Interface changes in a nanobody designed against an HD domain-containing protein

The target is an HD domain-containing protein: MSTIGAGILAAMPLHTLSDVHGESGLRQRLSLEAERKLPDPERVSAALDFAAELHREDAYGREPYLNHLLRVSIRIVSHYEVHDTDVVVAGLLHDAAEDHAAELAGPHATPAEQTTAALAALTTRFGPRVANLVAAVTNPASEPGEDRHIRYREHVAAALERDPWARVVKISDFTDNGVGILYADEQAVMHKLATKYRPLTGVYRDLITRADTPLAAHVKQHILDQLDTADARFDAILGGAND

The starting nanobody, numbered sequentially along its chain, is: EVQLVESGGGLVQPGGSLRLSCAASGRTFGILIMAWYRQAPGKGRELVAGITNRGDTEYADSVKGRFTISRDNAKNTLYLQMNSLRPEDTAVYYCAARGKRYVFDDDFDESSMDYWGQGTLVTVSS

The predicted pose of the binder on its target:
């Protein structure tokens, strides 16, 4: 598995890399990208070890959740050409407060304090910019009686409008879910996910086309092409379910 | 592997209250998505209330305003406070749990639940 040359590994589509070489291949790819393109690649390694432990019981379909996190950060550094270690680290940590606030906050935080305490812990470990990026992509709790999906769409539109670098992290996250949807292990799961994701592609198109989105024009076009691919896959899934 | 053990069921008069508990073990409790289901005799199992690992809640229309789902991560326990009970609430109540598998995968569909308790009977009658 480590016998595949760096050029081939770098050219492989991310979900194919996961399918063929698993976590080991994704780790090799991220390590290679970080060592070549980032000034402080050891910070990526530290964040990866932290995320691996934190998400150790979490899954992404049939694979470890870490594979999703690896793909998000590889996309940021490689496909988006973002050579900013804080943003790459935020990709690995983007669900830490969302999924594990209680664990990060420790035993003394009340439920009301958990998200704030979790973000403080991330600030201590990874610095304030990483923690602020994670905060920007962490969904607020739903109010009783709210439609969680409507609130999510409103949060994405509003919060990411104000924070261009959080927009980059979240677009990589959504792209992973959208283009990877055909790798889910059951048609019923694909249908549920496509139903939830399809309304979001317009939100992300609007965000990526903003002038303050800090990506090169050819990267923005690549992302728009990826969103078109995701839409085509969503449409196939939702149309196939009617057959 | 997660084990779920319900308690708190019993006989109660219409208008009364009960609190159900579900003790969980085997996995880190704080990462579980959890729910209460119920099954009346001769009927299918239906969602009563769900709670995500973050504490976001969802309720069946038939129980909104009367039932409250909550969790205590320090005690590894899920609760259902049932107030203003009606005869149609008579059922076996089941605790269910699963881990999160996809980003934005937050549903409480019965088919998505990985772990089930054995149930506790609630009877509402005069």
């Amino acid at each position: 598995m480590s016998t595949i040359g760096a050029g081939i590994l770098a050219a492989m589509p991310l979900h194919t890399l996961s399918d063929v070489h698993g976590e080991s291949g994704l780790r090799q790819r991220l390590s290679l990208e970080a060592e070549r393109k980032l000034p402080d690649p050891e910070r990526v390694s530290a964040a990866l070890d932290f995320a691996a432990e934190l998400h150790r019981e979490d899954a992404y379909g049939r694979e470890p959740y870490l594979n999703h996190l690896l793909r998000v950060s590889i996309r940021i550094v490689s496909h988006y050409e973002v050579h900013d270690t804080d943003v790459v680290v935020a990709g690995l940590l983007h669900d830490a407060a969302e999924d594990h606030a209680a664990e990060l906050a420790g035993p003394h935080a009340t439920p009301a304090e958990q998200t704030t305490a979790a973000l403080a812990a991330l600030t201590t470990r990874f610095g304030p910019r990483v923690a602020n990026l994670v905060a920007a992509v962490t969904n607020p709790a739903s109010e009783p009686g709210e439609d969680r999906h409507i609130r999510y769409r409103e949060h994405v539109a509003a919060a990411l409008e104000r924070d261009p670098w959080a927009r980059v992290v979240k677009i990589s996250d959504f792209t992973d879910n959208g283009v990877g949807i055909l790798y889910a292990d059951e048609q019923a799961v694909m249908h549920k996910l496509a139903t939830k994701y399809r309304p979001l592609t317009g939100v992300y198109r609007d965000l990526i086309t903003r002038a303050d989105t800090p990506l090169a024009a050819h990267v923005k076009q690549h992302i728009l092409d990826q969103l078109d691919t995701a839409d085509a896959r969503f449409d196939a899934i939702l149309g196939g379910a009617n057959d | 592997e997660v084990q779920l053990v319900e308690s708190g069921g019993g006989l109660v008069q219409p208008g009364g209250s009960l609190r159900l508990s579900c003790a969980a073990s085997g996995r880190t409790f704080g990462i579980l998505i959890m729910a209460w289901y119920r099954q009346a005799p001769g009927k299918g199992r239906e969602l009563v209330a769900g709670i995500t690992n973050r504490g976001d809640t969802e309720y069946a229309d038939s129980v909104k305003g009367r039932f409250t789902i909550s969790r205590d991560n320090a005690k590894n326990t899920l609760y259902l406070q049932m107030n203003s009970l009606r005869p149609e609430d008579t059922a076996v109540y089941y605790c269910a749990a699963r881990g999160k598998r996809y980003v934005f995968d937050d549903d409480f569909d019965e088919s998505s639940m990985d772990y089930w308790g054995q149930g506790t009977l609630v009877t509402v009658s005069s």

All structures here are computed, and every effect on binding is a prediction rather than a measurement.

The first variant changes the binder by R27→P in CDR1 and R101→E in CDR3. R27 forms a salt bridge and a hydrogen bond with target E57, while R101 only grazes target A59, Y60 and G61. With the starting design as parent, the pair greatly lowers predicted affinity. No reliable pose emerges, so the loss of the E57 pairing is only a possible cause.

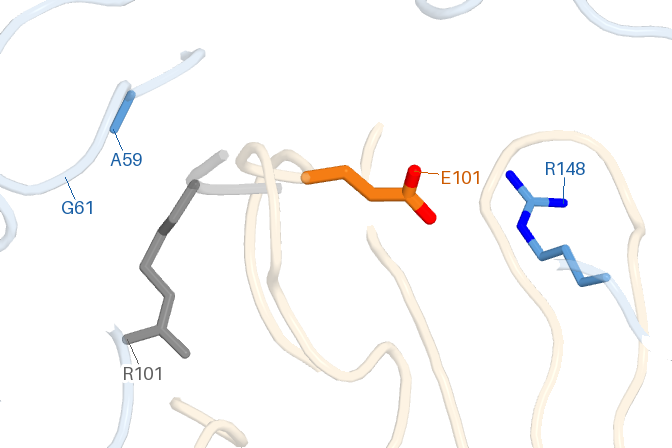
R101→E overlaid on the parent's pose, with the old side chain gray, the new one orange and target A59, G61 and R148 blue. Dashes in these pictures mark polar contacts in a single prediction; the text counts only contacts that most of the models share.

The next variant combines G99→Y and V103→P in CDR3. G99 has no stable contact, and V103 rests against target Y65 and H68. The predicted effect on binding is favorable, and this variant becomes the parent. Y99 finds no steady partner, but P103 meets target Y60 and N177 and hydrogen-bonds through its backbone to Y197. Proline may stiffen the loop in a shape suited to this aromatic surface, although neither change is tested alone.

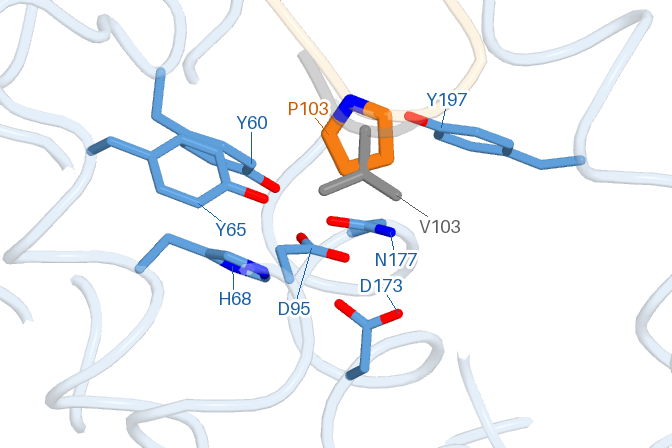
V103→P among target Y60, Y65, H68, N177 and Y197.

Consider Y102→Q with D106→Q, also in CDR3. Y102 lies against target Y60, G61, A184, V189 and L193 and hydrogen-bonds to D185; D106 forms salt bridges with target R148 and K196. Relative to the parent, computed affinity is much lower. The variant cannot be placed with confidence, but giving up both a large ring and a paired charge plausibly explains the drop.

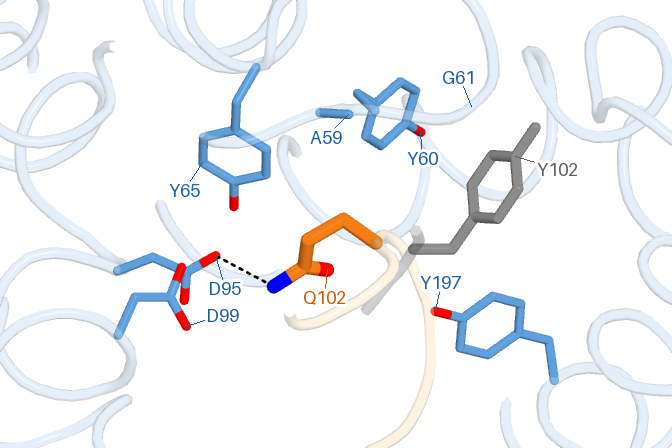
Y102→Q near target Y60, G61, Y65 and Y197.

Another variant pairs D106→Q, at the aspartate bridging target R148 and K196, with T57→E, at a CDR2 position lacking steady contact. If the binder takes on both, its engagement is expected to be impaired. The new glutamate finds no partner, and Q106 keeps a backbone hydrogen bond to target R148 but neither salt bridge, suggesting that this basic patch prefers a negative charge.

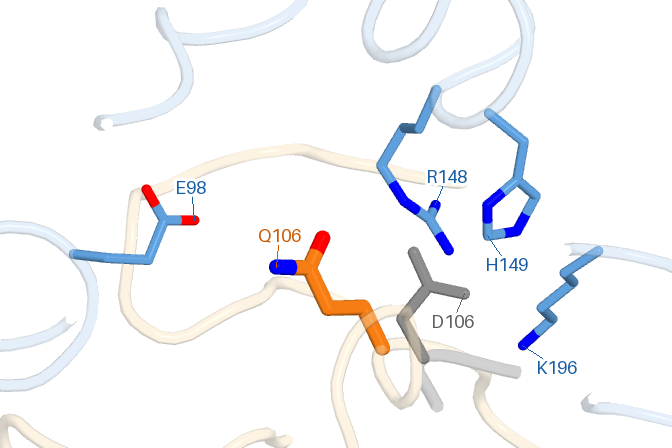
D106→Q beside target R148 and K196.

Y102→D and D109→R replace the ring lying between target Y60 and L193 and a CDR3 aspartate paired with target K192. In this mutant, modelled binding is diminished. The pose shifts: R109 pairs with target D185 and E186, while D102 hydrogen-bonds to target A59, G61 and Y65 but sits near the acidic D95. Repulsion and lost hydrophobic contact may outweigh the new bonds.

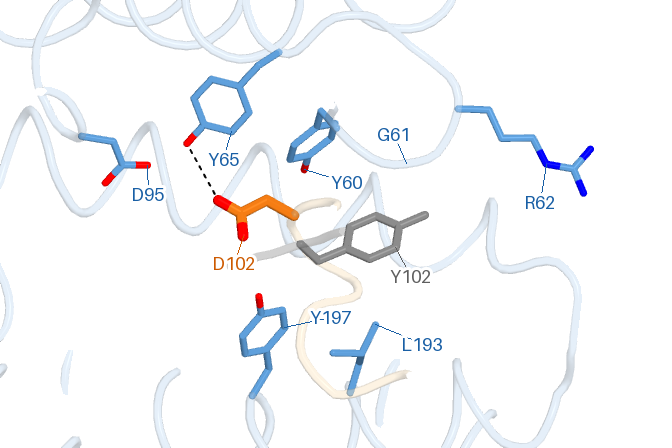
Y102→D with target Y60, G61, Y65 and D95.

I31→S in CDR1 comes with S112→T in CDR3. I31 leans on target D58, and S112 brushes target K192. Against the parent as baseline, the changes raise predicted affinity, and both are carried forward. S31 contacts and hydrogen-bonds to target H100, T112 has no stable partner, and binder Y99 now reaches target E57. A small hydroxyl side chain probably suits this polar surface better than isoleucine, though its contribution is not isolated.

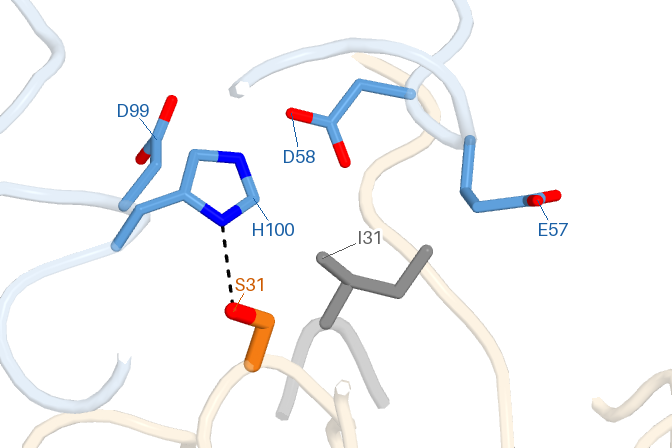
I31→S near target E57, D58, D99 and H100.

D56→G and D109→E alter two binder aspartates. D56, in CDR2, hydrogen-bonds to target S142 and lies against R148; D109 pairs with target K192. The computed effect on binding is roughly neutral, and the parent is retained. G56 scarcely reaches target S142, and E109 holds no steady contact, so the original interactions appear dispensable or are offset elsewhere.

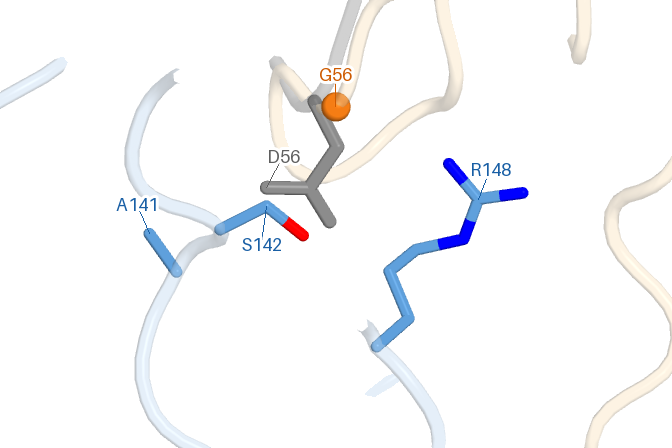
D56→G beside target A141, S142 and R148.

Take next S31→I with Y102→F. S31 bonds to target H100, while Y102 adds a hydrogen bond with the backbone of target D185 to its ring contacts. Predicted affinity falls far below the parent's. I31 rests on target E57 instead, and F102 keeps target Y60, G61 and L193 but loses A184, V189 and the D185 bond. Each change removes a bonding hydroxyl, and either could be responsible.

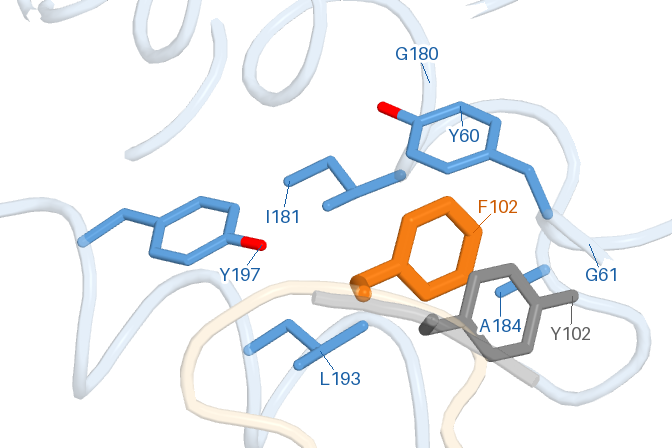
Y102→F among target Y60, G61, G180 and L193.

S31→N and D106→W replace the serine at target H100 and the aspartate between target R148 and K196. If the binder adopts them, its engagement is predicted to be severely impaired. N31 still hydrogen-bonds to target H100 but no longer sits snugly against it, and W106 lies on target R148 without either salt bridge. Bulk seems a poor substitute for charge here.

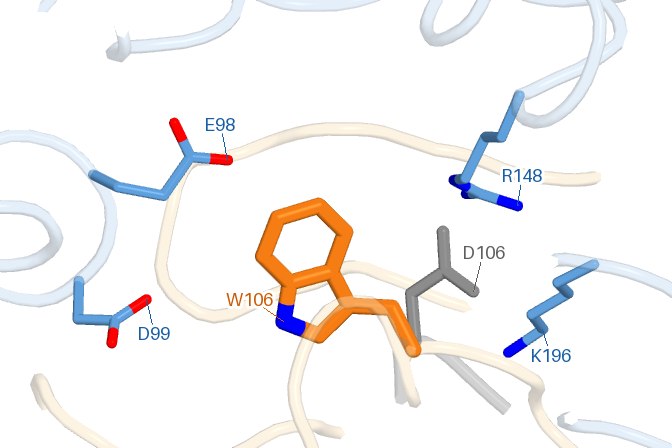
D106→W near target E98, D99, R148 and K196.

T28→E, in CDR1, accompanies Y102→T. T28 skims target R56 and E103, whereas Y102 spans the patch that includes target Y60, V189 and L193. The mutant shows diminished binding in the model. E28 gains a salt bridge to target R56 but approaches the like-charged E103. T102 makes backbone bonds to target A59 and G61 and still touches Y60, yet is probably too short to cover the rest of the patch.

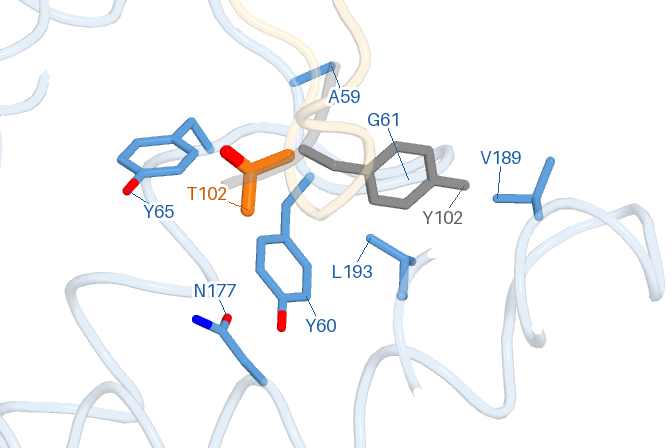
Y102→T with target A59, Y60, G61, V189 and L193.

R54→S, in CDR2, is combined with D106→Y. R54 pairs with target E98 and bonds to the backbone of N139; D106 pairs with target R148 and K196. Compared with the parent, these changes lower predicted affinity. S54 only grazes target A141, and Y106 makes glancing contact with target E98, D99 and R148, so lost charge pairing is the likely cost.

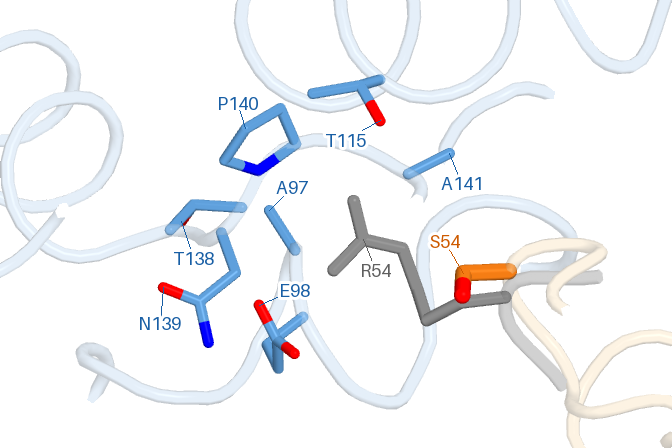
R54→S near target E98, N139 and A141.

T28→V and F29→V change neighbors in CDR1. T28 lightly touches target R56 and E103, and F29 has no stable contact. The modelled effect on binding is favorable, making this variant the parent. V28 settles against target A102 and E103, while V29 remains unengaged. Binder S31 gains a hydrogen bond to target E103, and framework N73 meets target A102. Some polar contacts disappear elsewhere, but the pair may seat the loop better on this helix.

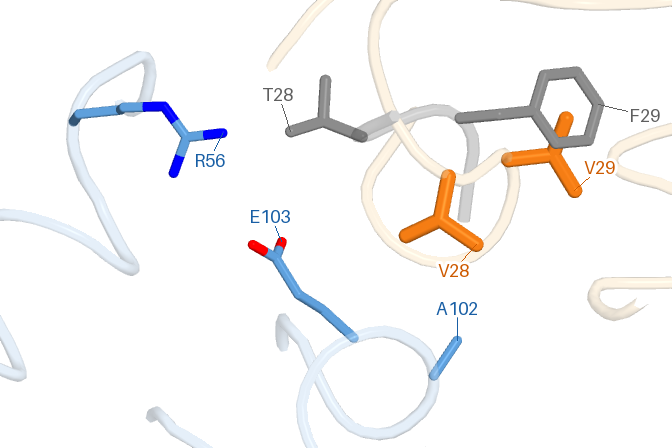
T28→V and F29→V with target R56, A102 and E103.

Consider now G30→D, in CDR1, with R101→G. G30 brushes target D99 and A102, and R101 shares a backbone hydrogen bond with target G61. Relative to the parent, expected affinity is lowered. D30 contacts target A102, but the G61 bond is lost and the pose shifts. Glycine could make that bond in principle, so its flexibility may be loosening CDR3.

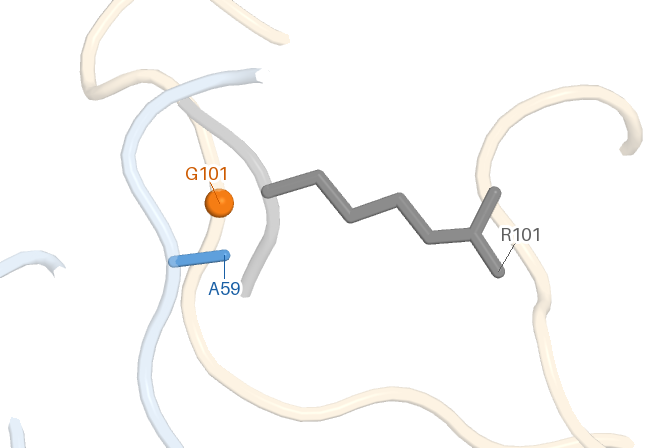
R101→G beside target A59.

N53→H and Y99→K replace a CDR2 asparagine bonded to the backbone of target D99 and the ring resting on target E57. If the binder takes on both, its engagement is expected to suffer greatly. H53 and K99 each touch and hydrogen-bond to the same target residue as their predecessors contacted, so local contacts do not explain the loss, although binder R27 also rearranges.

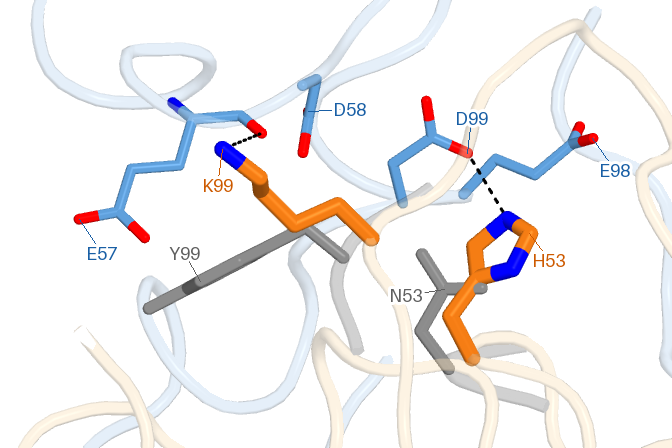
N53→H and Y99→K near target E57, D58, E98 and D99.

I33→V, at a CDR1 position without steady contact, is paired with Y99→R, which again replaces the ring on target E57. In this mutant, predicted binding is sharply diminished. V33 stays unengaged, R99 lies against target A59, and binder K100 loses contact with target D58. As with lysine, a flexible cation may fail to support the loops as tyrosine does.

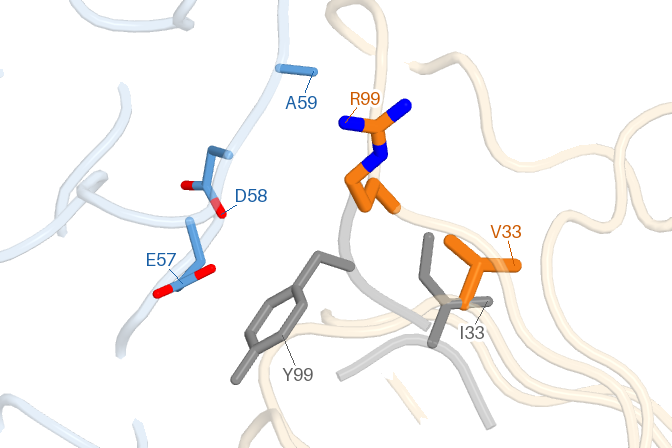
Y99→R and I33→V with target E57, D58 and A59.

The best design overall carries T28→V, F29→V, I31→S, G99→Y, V103→P and S112→T. Its interface is modelled confidently, and its predicted binding is far better than at the start: EVQLVESGGGLVQPGGSLRLSCAASGRVVGSLIMAWYRQAPGKGRELVAGITNRGDTEYADSVKGRFTISRDNAKNTLYLQMNSLRPEDTAVYYCAARYKRYPFDDDFDESTMDYWGQGTLVTVSS

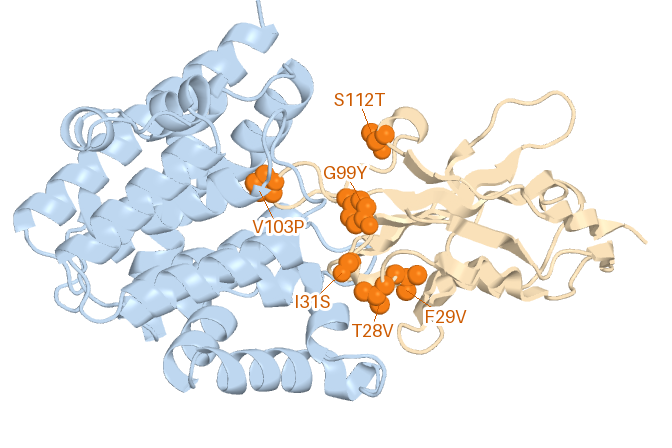
The final complex, with the target pale blue, the binder pale orange and side chains differing from the start as orange spheres.

The predictions favor a binder whose CDR3 presents rings to the target's aromatic and hydrophobic surface: Y102 against target V189, P103 against target Y60 and Y65, and F104 against target Y152 and K196. Backbone bonds from binder positions 100 to 102 hold this loop to target A59 and G61. Complementary charges flank it, with K100 pairing with target D99, and D106 with target R148 and a nearby lysine. In CDR1, they favor a small hydroxyl at position 31 for target H100 and E103, a compact hydrophobic residue at 28, and retention of R27.

Because every change comes paired with another, these preferences remain inferences. Binder positions 56 and 109 appear to tolerate some variation. The predictions disfavor variants that replace Y102, remove the charge at 106, put a cation at 99, or exchange S31 or R101.